Swaps in a minibinder against a DUF3783 domain-containing protein from Spirochaetota

Target sequence: MSEKQKIVILLDNFAKSEAESALAAYAGTGADASRIIVAPVTDQMAAQNSAKAIDDIMAGKWSGGTPRSMDRRGALIAGADKRSAVILMRCFKSVLPKGADAAFAMVTQTGLTWTVAEYLAHICKEHKFMKNANPADDPDMKAIEE

Starting binder: MKKITKKAALYAIQELIRKGKEKEIDKAIEKIKKKNPNIKLPNPDGSFPLSNIILRALAGDSEQEIKYAEKAAKIVIEKLKE

Here is the predicted structure of the unmutated complex.
């Protein structure tokens, strides 16, 4: 029996209509939207370990609840191949109001050790840094070139 | 020679993703991380977010994110060819 791998996207501070429109756009690309589990971040989820929160969602052991409010949008994607992740990011960006912004990331092994709140705060800080920085001046980028 | 332009490298990464060869990208990134274990911010996991930098640029991001992605892609592609 062939099982489809589920993709979890944790959404922080997205409107329900934005998530619905983004999934419609994703299906419109011909991608399999049935793989996507959209999980709005609640205060309880934000306090959980990221790996645990994602595992619970994949196992159907999550209750939903009231999405938390933030002053910025963030999203974490787990279980996706890189192509699916790019399409998801593009679809979610395409439905945002003009001038609105959001930080996206596929989960990493290190980030999975943090709480969902810590992980989301980090990707938002990283996004802000990259929007304003010149990679030619980045010592870490210089170091790995050598 | 072994030089590839930053723009050509980003295109090459996009082609690997399109062809379903993302495992090769992951292997190259792991080699880079292994050689550079002390590299930090902007990545809190201490390992370049090279994959995410590239993916966000491919998703249609700002000029600054594209510049980071092009540089990251060049490093990854060059590591693939070692």
């Amino acid at each position: 029996m062939s099982e489809k791998q589920k993709i979890v996207i944790l959404l922080d501070n997205f409107a329900k209509s934005e998530a619905e429109s983004a999934l419609a756009a994703y299906a419109g690309t011909g991608a399999d939207a049935s793989r996507i589990i959209v999980a709005p971040v609640t205060d309880q989820m934000a306090a959980q370990n990221s790996a645990k929160a994602i595992d619970d969602i994949m196992a159907g052991k999550w209750s939903g609840g009231t999405p938390r409010s933030m002053d910025r949008r963030g999203a974490l994607i787990a279980g996706a191949d890189k192509r699916s992740a790019v399409i998801l990011m593009r679809c979610f960006k395409s439905v945002l109001p003009k001038g609105a912004d959001a930080a996206f990331a596929m989960v990493t092994q290190t980030g999975l050790t943090w709480t969902v709140a810590e992980y989301l705060a980090h990707i938002c800080k990283e996004h802000k840094f990259m929007k304003n920085a010149n990679p030619a001046d980045d010592p870490d980028m210089k170091a790995i070139e050598e | 020679m072994k030089k590839i332009t930053k723009k050509a490298a980003l295109y090459a990464i996009q082609e690997l993703i399109r062809k379903g060869k993302e495992k090769e990208i992951d292997k190259a990134i792991e080699k880079i991380k292994k050689k550079n274990p002390n590299i930090k911010l902007p990545n809190p996991d201490g390992s370049f977010p090279l994959s995410n930098i590239i993916l966000r640029a491919l998703a249609g991001d700002s000029e600054q994110e594209i510049k980071y992605a092009e540089k990251a892609a060049k490093i990854v592609i060059e590591k693939l060819k070692e």

All structures and all gains or losses in binding described here were computed, and none was checked by experiment.

1. R56E with Y68I scored far below the starting design and gave no reliable model of the complex. Binder R56, in helix 3, had formed a salt bridge with target E126 and a hydrogen bond to the F104 backbone. Binder Y68, in helix 4, had lain against target M130, A133, P135, D138 and M141. Charge repulsion and loss of the broad ring were both plausible causes.

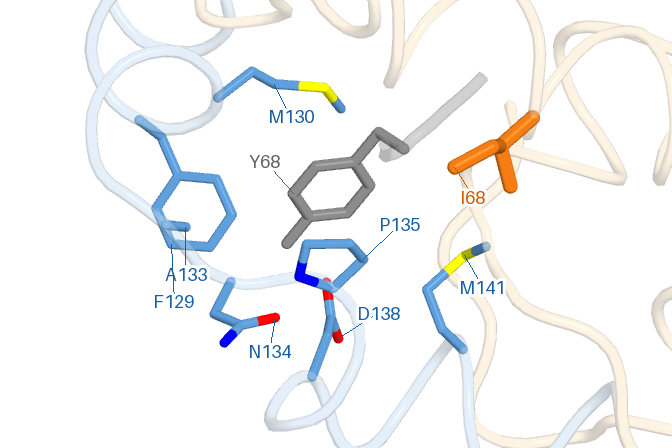
Y68I near target M130, P135 and M141, with the old side chain gray, the new one orange and target residues blue. Throughout, dashed lines are the polar contacts of just the one model drawn; only those that persist from model to model count as bonds in the text.

2. N43S left predicted binding essentially unchanged and was not kept. The binder's loop asparagine had only grazed target H122 and E126, and serine rested against E126 to no evident benefit.

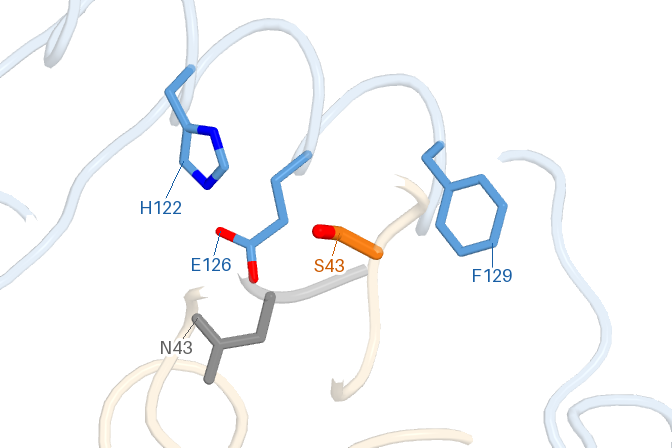
N43S beside target H122, E126 and F129.

3. L55F made a poorer predicted binder. In binder helix 3, leucine had packed against target K82, V86 and M106. The ring kept V86 and M106 and reached A85 and M89, but left K82, while binder E22 lost its packing on target D81. The site seemed to suit the smaller, branched side chain.

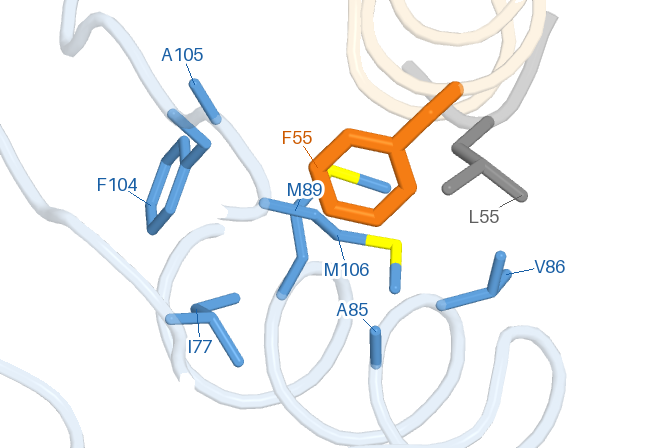
L55F among target A85, V86, M89 and M106.

4. E22W with Y68R was predicted to destabilize the complex severely, leaving no dependable pose. Binder E22, in helix 2, had packed against target D81 and K82 and hydrogen-bonded to the K82 backbone, despite the like charge of D81. Tryptophan could not accept that bond, and arginine put a charge on the largely nonpolar patch under binder Y68. Either could have been responsible.

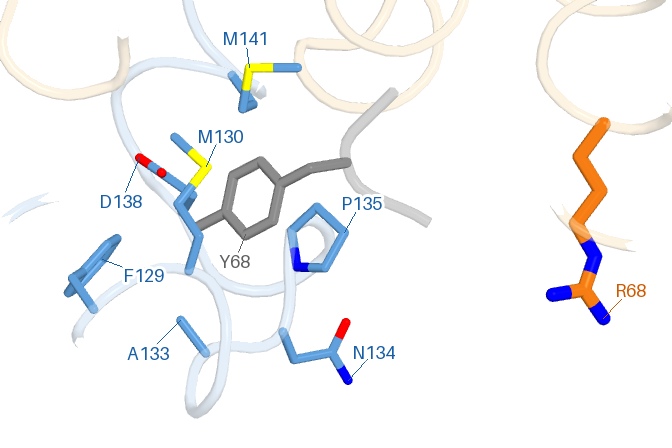
Y68R near target M130, P135, D138 and M141.

5. F48E with P49D scored far below the running best, and the binder could not be placed with confidence. In a binder loop, F48 had touched target I144 and P49 had lain just within reach of target E126. Acids were probably poor partners for a hydrophobic side chain and another acid, and losing proline may have loosened the loop.

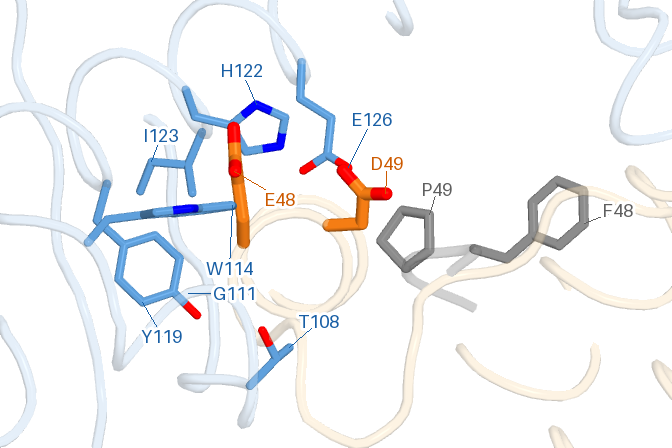
F48E and P49D near target W114, H122 and E126.

6. A59L was predicted to destabilize the complex. Alanine in binder helix 3 had sat against target M89. Leucine also reached target R90 and F104, and its backbone hydrogen-bonded to K93. The added contacts did not explain the decline, though crowding was possible.

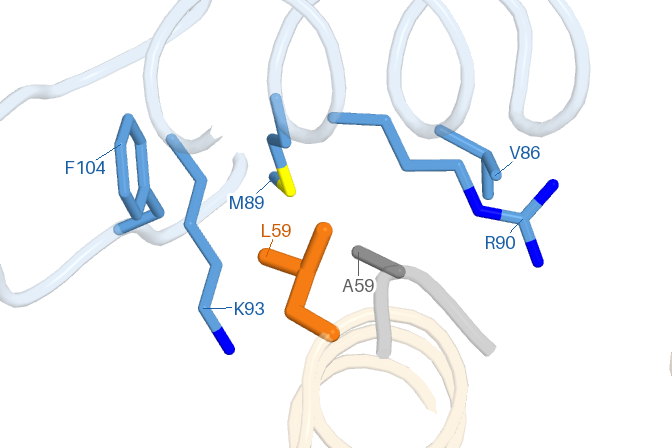
A59L beside target M89, R90, K93 and F104.

7. R56F with K71Y scored below the running best. Binder F56 packed on target M130 but gave up the E126 salt bridge and the bond to the F104 backbone. In binder helix 4, Y71 covered target P135, A136, M141 and E145, but lost the lysine's salt bridge to E145 and its bond to the P135 backbone. Ring packing apparently did not repay these polar losses, even with a new bridge from binder E65 to target K93.

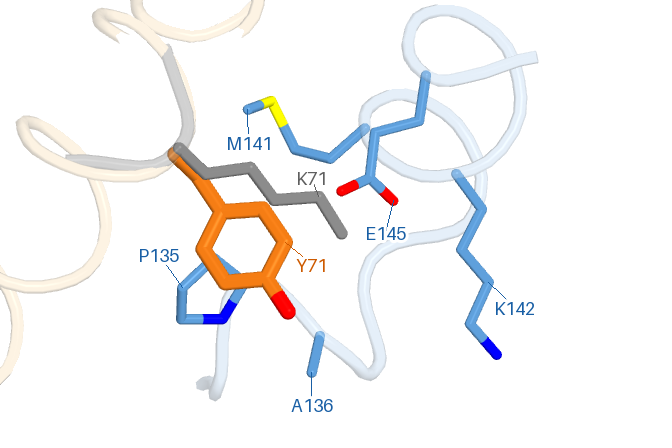
K71Y against target P135, A136, M141 and E145.

8. E22L with L50I gave a much poorer predicted binder with no trustworthy pose. Leucine at binder position 22 could not hydrogen-bond to the target K82 backbone. Binder L50 had scarcely met target I144, but a β-branched replacement might have disturbed helix 3. The two effects could not be separated.

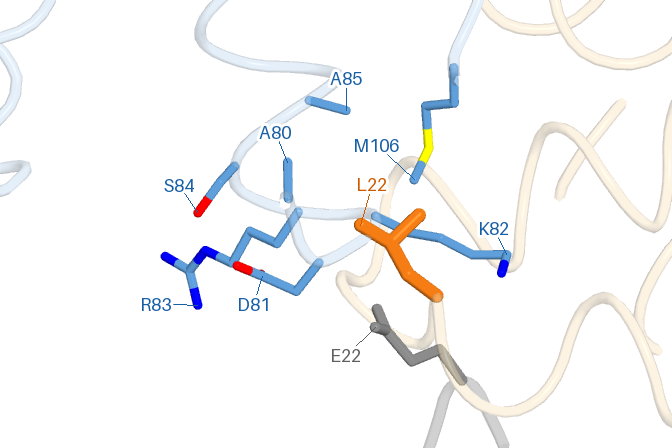
E22L near target D81, K82 and R83.

9. N43Q with S51K was a poorer predicted binder than the running best. Binder Q43 packed on target H122, and K51, in helix 3, pressed against target K82, which serine had only brushed. Bringing two lysines together may have cost more than the packing returned.

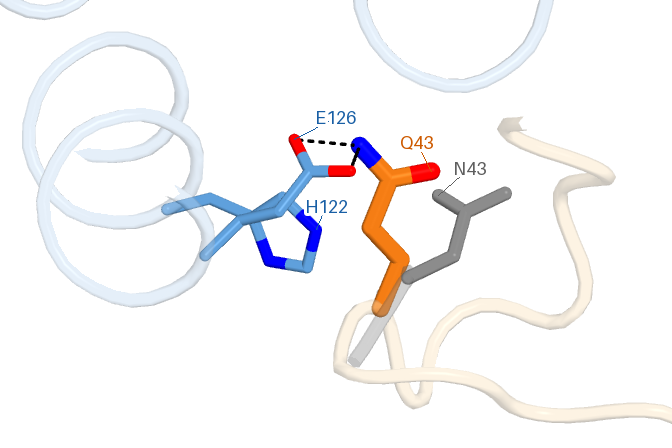
N43Q beside target H122 and E126.

10. D61S with E65K scored far lower, and no convincing complex emerged. Binder D61, in the loop after helix 3, had formed a salt bridge with target K93, and E65, in helix 4, had hydrogen-bonded to target H127. Removing both acids and adding a lysine probably mismatched a surface bearing K93 and K131.

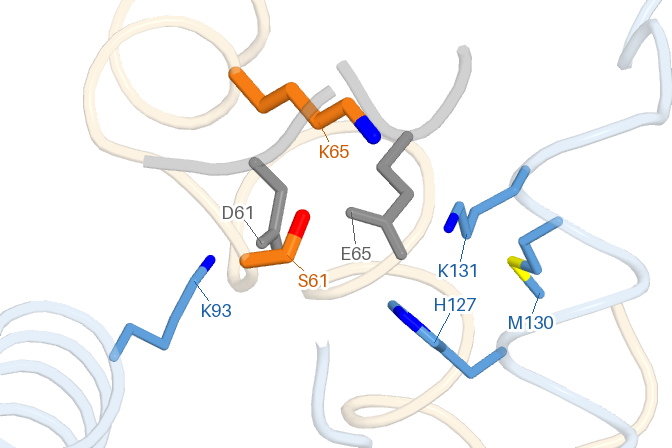
D61S and E65K near target K93, H127 and K131.

11. L50V with Y68F was predicted to destabilize the complex greatly, and its pose was uncertain. Phenylalanine lacked the hydroxyl with which binder Y68 had hydrogen-bonded to target D138. Valine shortened binder residue 50, near target I144, and is less favorable in a helix. This candidate alone could not show which mattered.

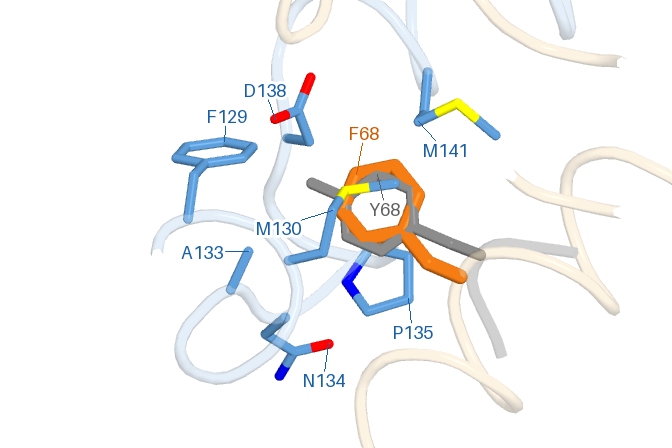
Y68F near target M130, P135, D138 and M141.

12. F48N with I75Y scored far below the running best, with no well-defined binding mode. Binder F48 and I75, the latter in helix 4, had both packed on target I144, and I75 also on E145. Making one polar and the other bulkier may have spoiled the hydrophobic cluster around I144.

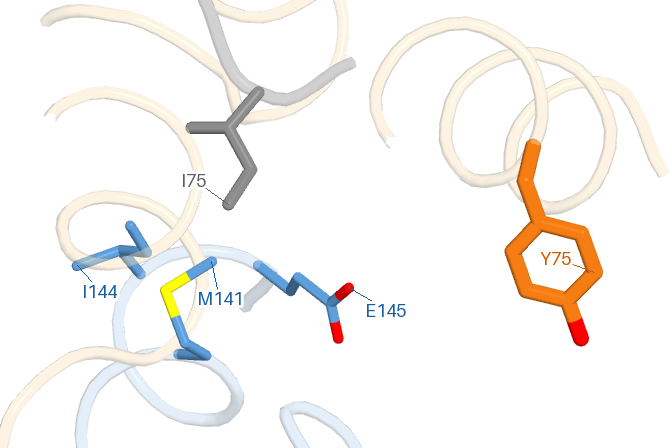
I75Y near target M141, I144 and E145.

13. I39V with N43S scored above the running best and replaced it. In the binder loop, V39 kept isoleucine's packing on target D140 and I144, while S43 only skimmed H122 and E126. Binder K35 gained a hydrogen bond to the target E146 backbone. Since N43S alone had been neutral, the gain probably came from I39V or the combination, perhaps by letting the loop settle differently.

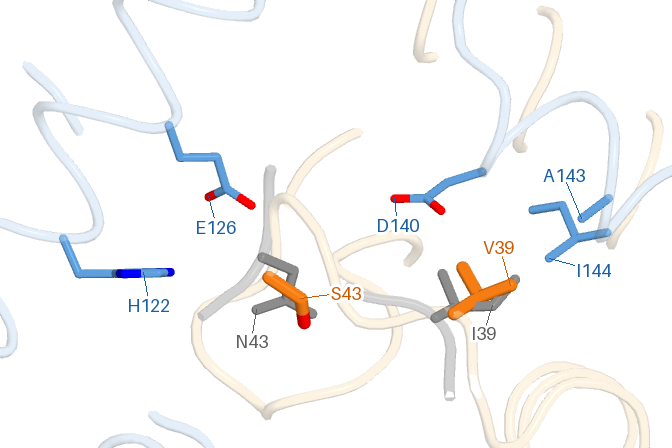
I39V and N43S with target H122, E126, D140 and I144.

14. P42K with L58R made a far poorer predicted binder whose placement was unreliable. Binder P42, in a loop, had packed on target F129 and M130, and L58, in helix 3, on target V86. Both swaps put long cations against nonpolar surface, and R58 may also have been repelled by target R90.

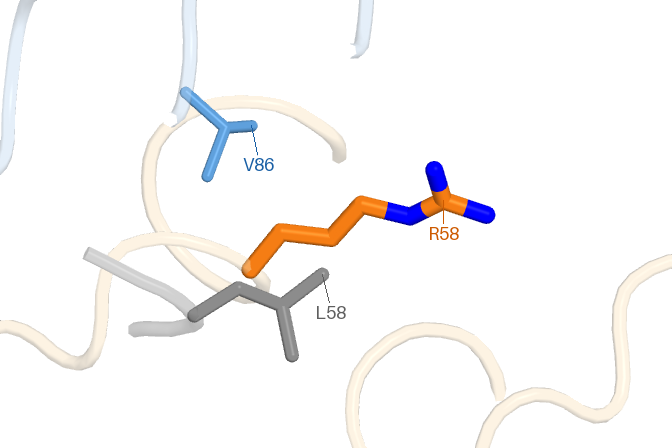
L58R beside target V86.

15. K71R with I75V was predicted to stabilize the complex and became the running best. Binder R71 kept the salt bridge to target E145 and the packing on M141, and added contact with P135. The smaller V75 still met target I144 and E145. Elsewhere, binder Q14 gained a hydrogen bond to target R90, while binder Q64 lost one to the A133 backbone. Extending the contact while keeping the charge may have helped, but neither swap was tested alone.

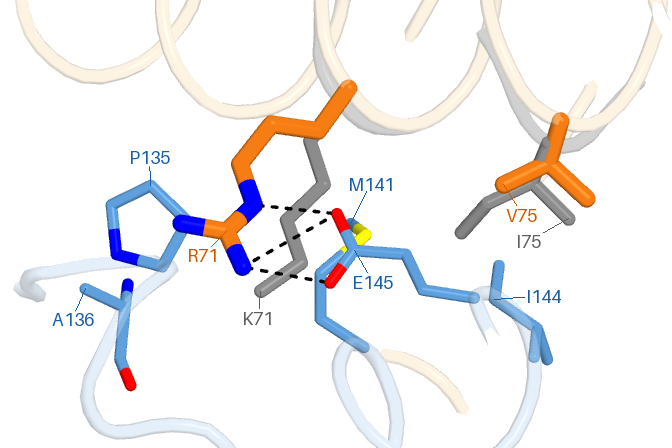
K71R and I75V against target P135, M141, I144 and E145.

16. R18W gave a better predicted binder and was carried forward. In binder helix 1, arginine had made only glancing contact with target R83, a like charge. Tryptophan packed on R83, V86 and I87. The ring probably helped by covering hydrophobic surface on that target helix while removing a repulsion.

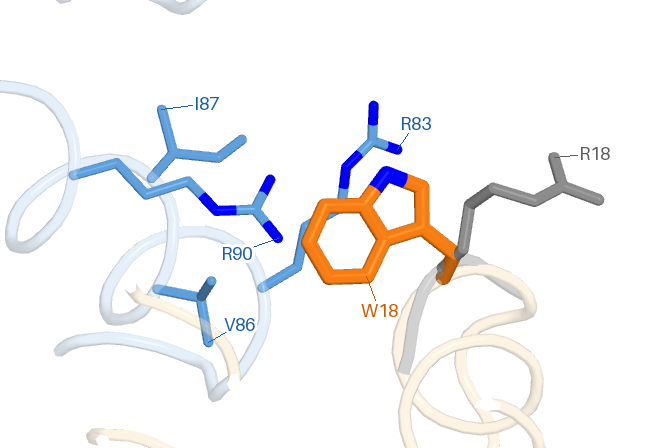
R18W against target R83, V86 and I87.

17. G46A with Y68K scored far below the running best and yielded no credible pose. Binder G46 had made no lasting target contact, though its loop may have needed glycine's flexibility. Lysine at binder position 68 replaced the ring over target M130, P135 and M141, probably a poor trade even with D138 nearby.

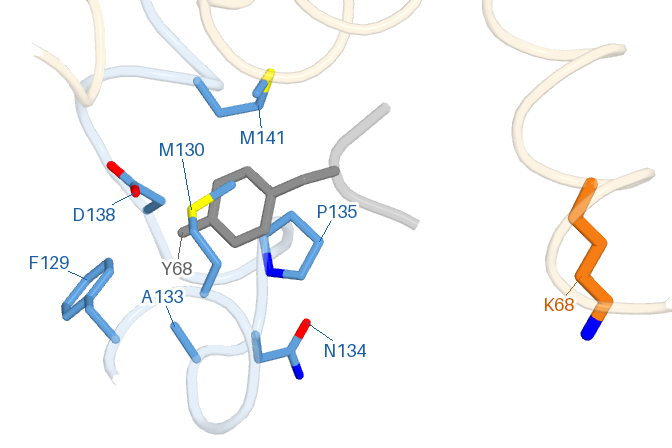
Y68K near target M130, P135, D138 and M141.

18. E22R with A59V was predicted to destabilize the complex sharply. Binder R22 still touched target K82, now a like charge, but lost the backbone hydrogen bond and the packing on D81. Binder V59 reached target V86 and R90 as well as M89, while binder L55 lost V86 and binder Q14 lost its bond to R90. As with A59L, extra bulk may have crowded the site, though the charge reversal could also have been responsible.

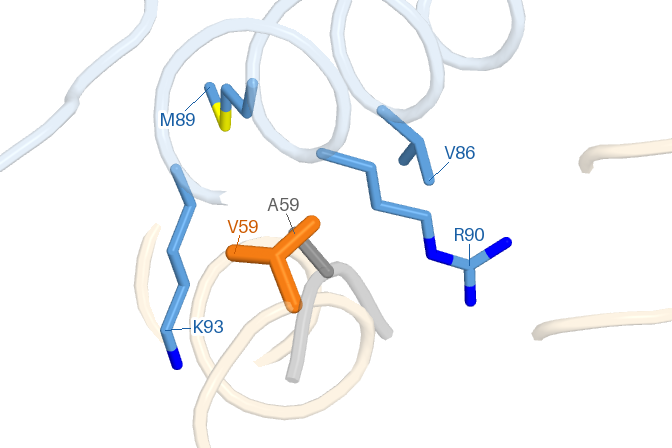
A59V among target V86, M89, R90 and K93.

19. Y68F scored about level with the running best and was not adopted. Binder F68 lost the hydrogen bond to target D138 and the contact with A133 but stayed on M130, P135, D138 and M141, and binder R71 gained a bond to the P135 backbone. The hydroxyl thus seemed dispensable. This cast suspicion on L50V in candidate 11, although the surrounding sequence had since changed.

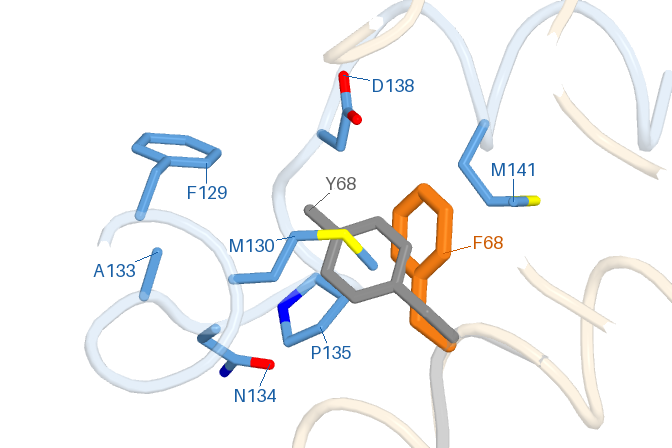
Y68F against target M130, P135, D138 and M141.

The best design overall was candidate 16, carrying R18W, I39V, N43S, K71R and I75V. It was a far better predicted binder than the start, with a confidently modelled interface.

Final binder: MKKITKKAALYAIQELIWKGKEKEIDKAIEKIKKKNPNVKLPSPDGSFPLSNIILRALAGDSEQEIKYAERAAKVVIEKLKE

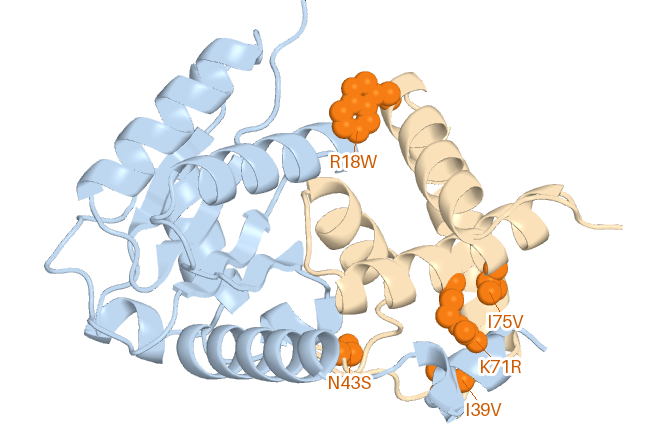
The final complex, with the target pale blue, the binder pale orange and side chains that differ from the start as orange spheres.

The predictions favored hydrophobic cover on three parts of this target. Along the target helix from K82 to M89, that meant tryptophan at binder position 18, the only gain from a lone swap, with leucines at 55 and 58 and a small alanine at 59. Around target F129, M130, P135 and M141, it meant binder P42 and an aromatic ring at 68, either tyrosine or phenylalanine. Around target I144, it meant compact aliphatic residues such as binder V39, L50 and V75.

The favored designs also kept matching polar partners: binder R56 for target E126, R71 for E145, D61 for K93, E65 for H127, and E22 for the K82 backbone. Evidence for these came from paired swaps, so their individual worth remained uncertain. The predictions argued against extra bulk at binder positions 55 and 59, cations facing target K82, charges on the nonpolar patches, and trading salt bridges for aromatic packing.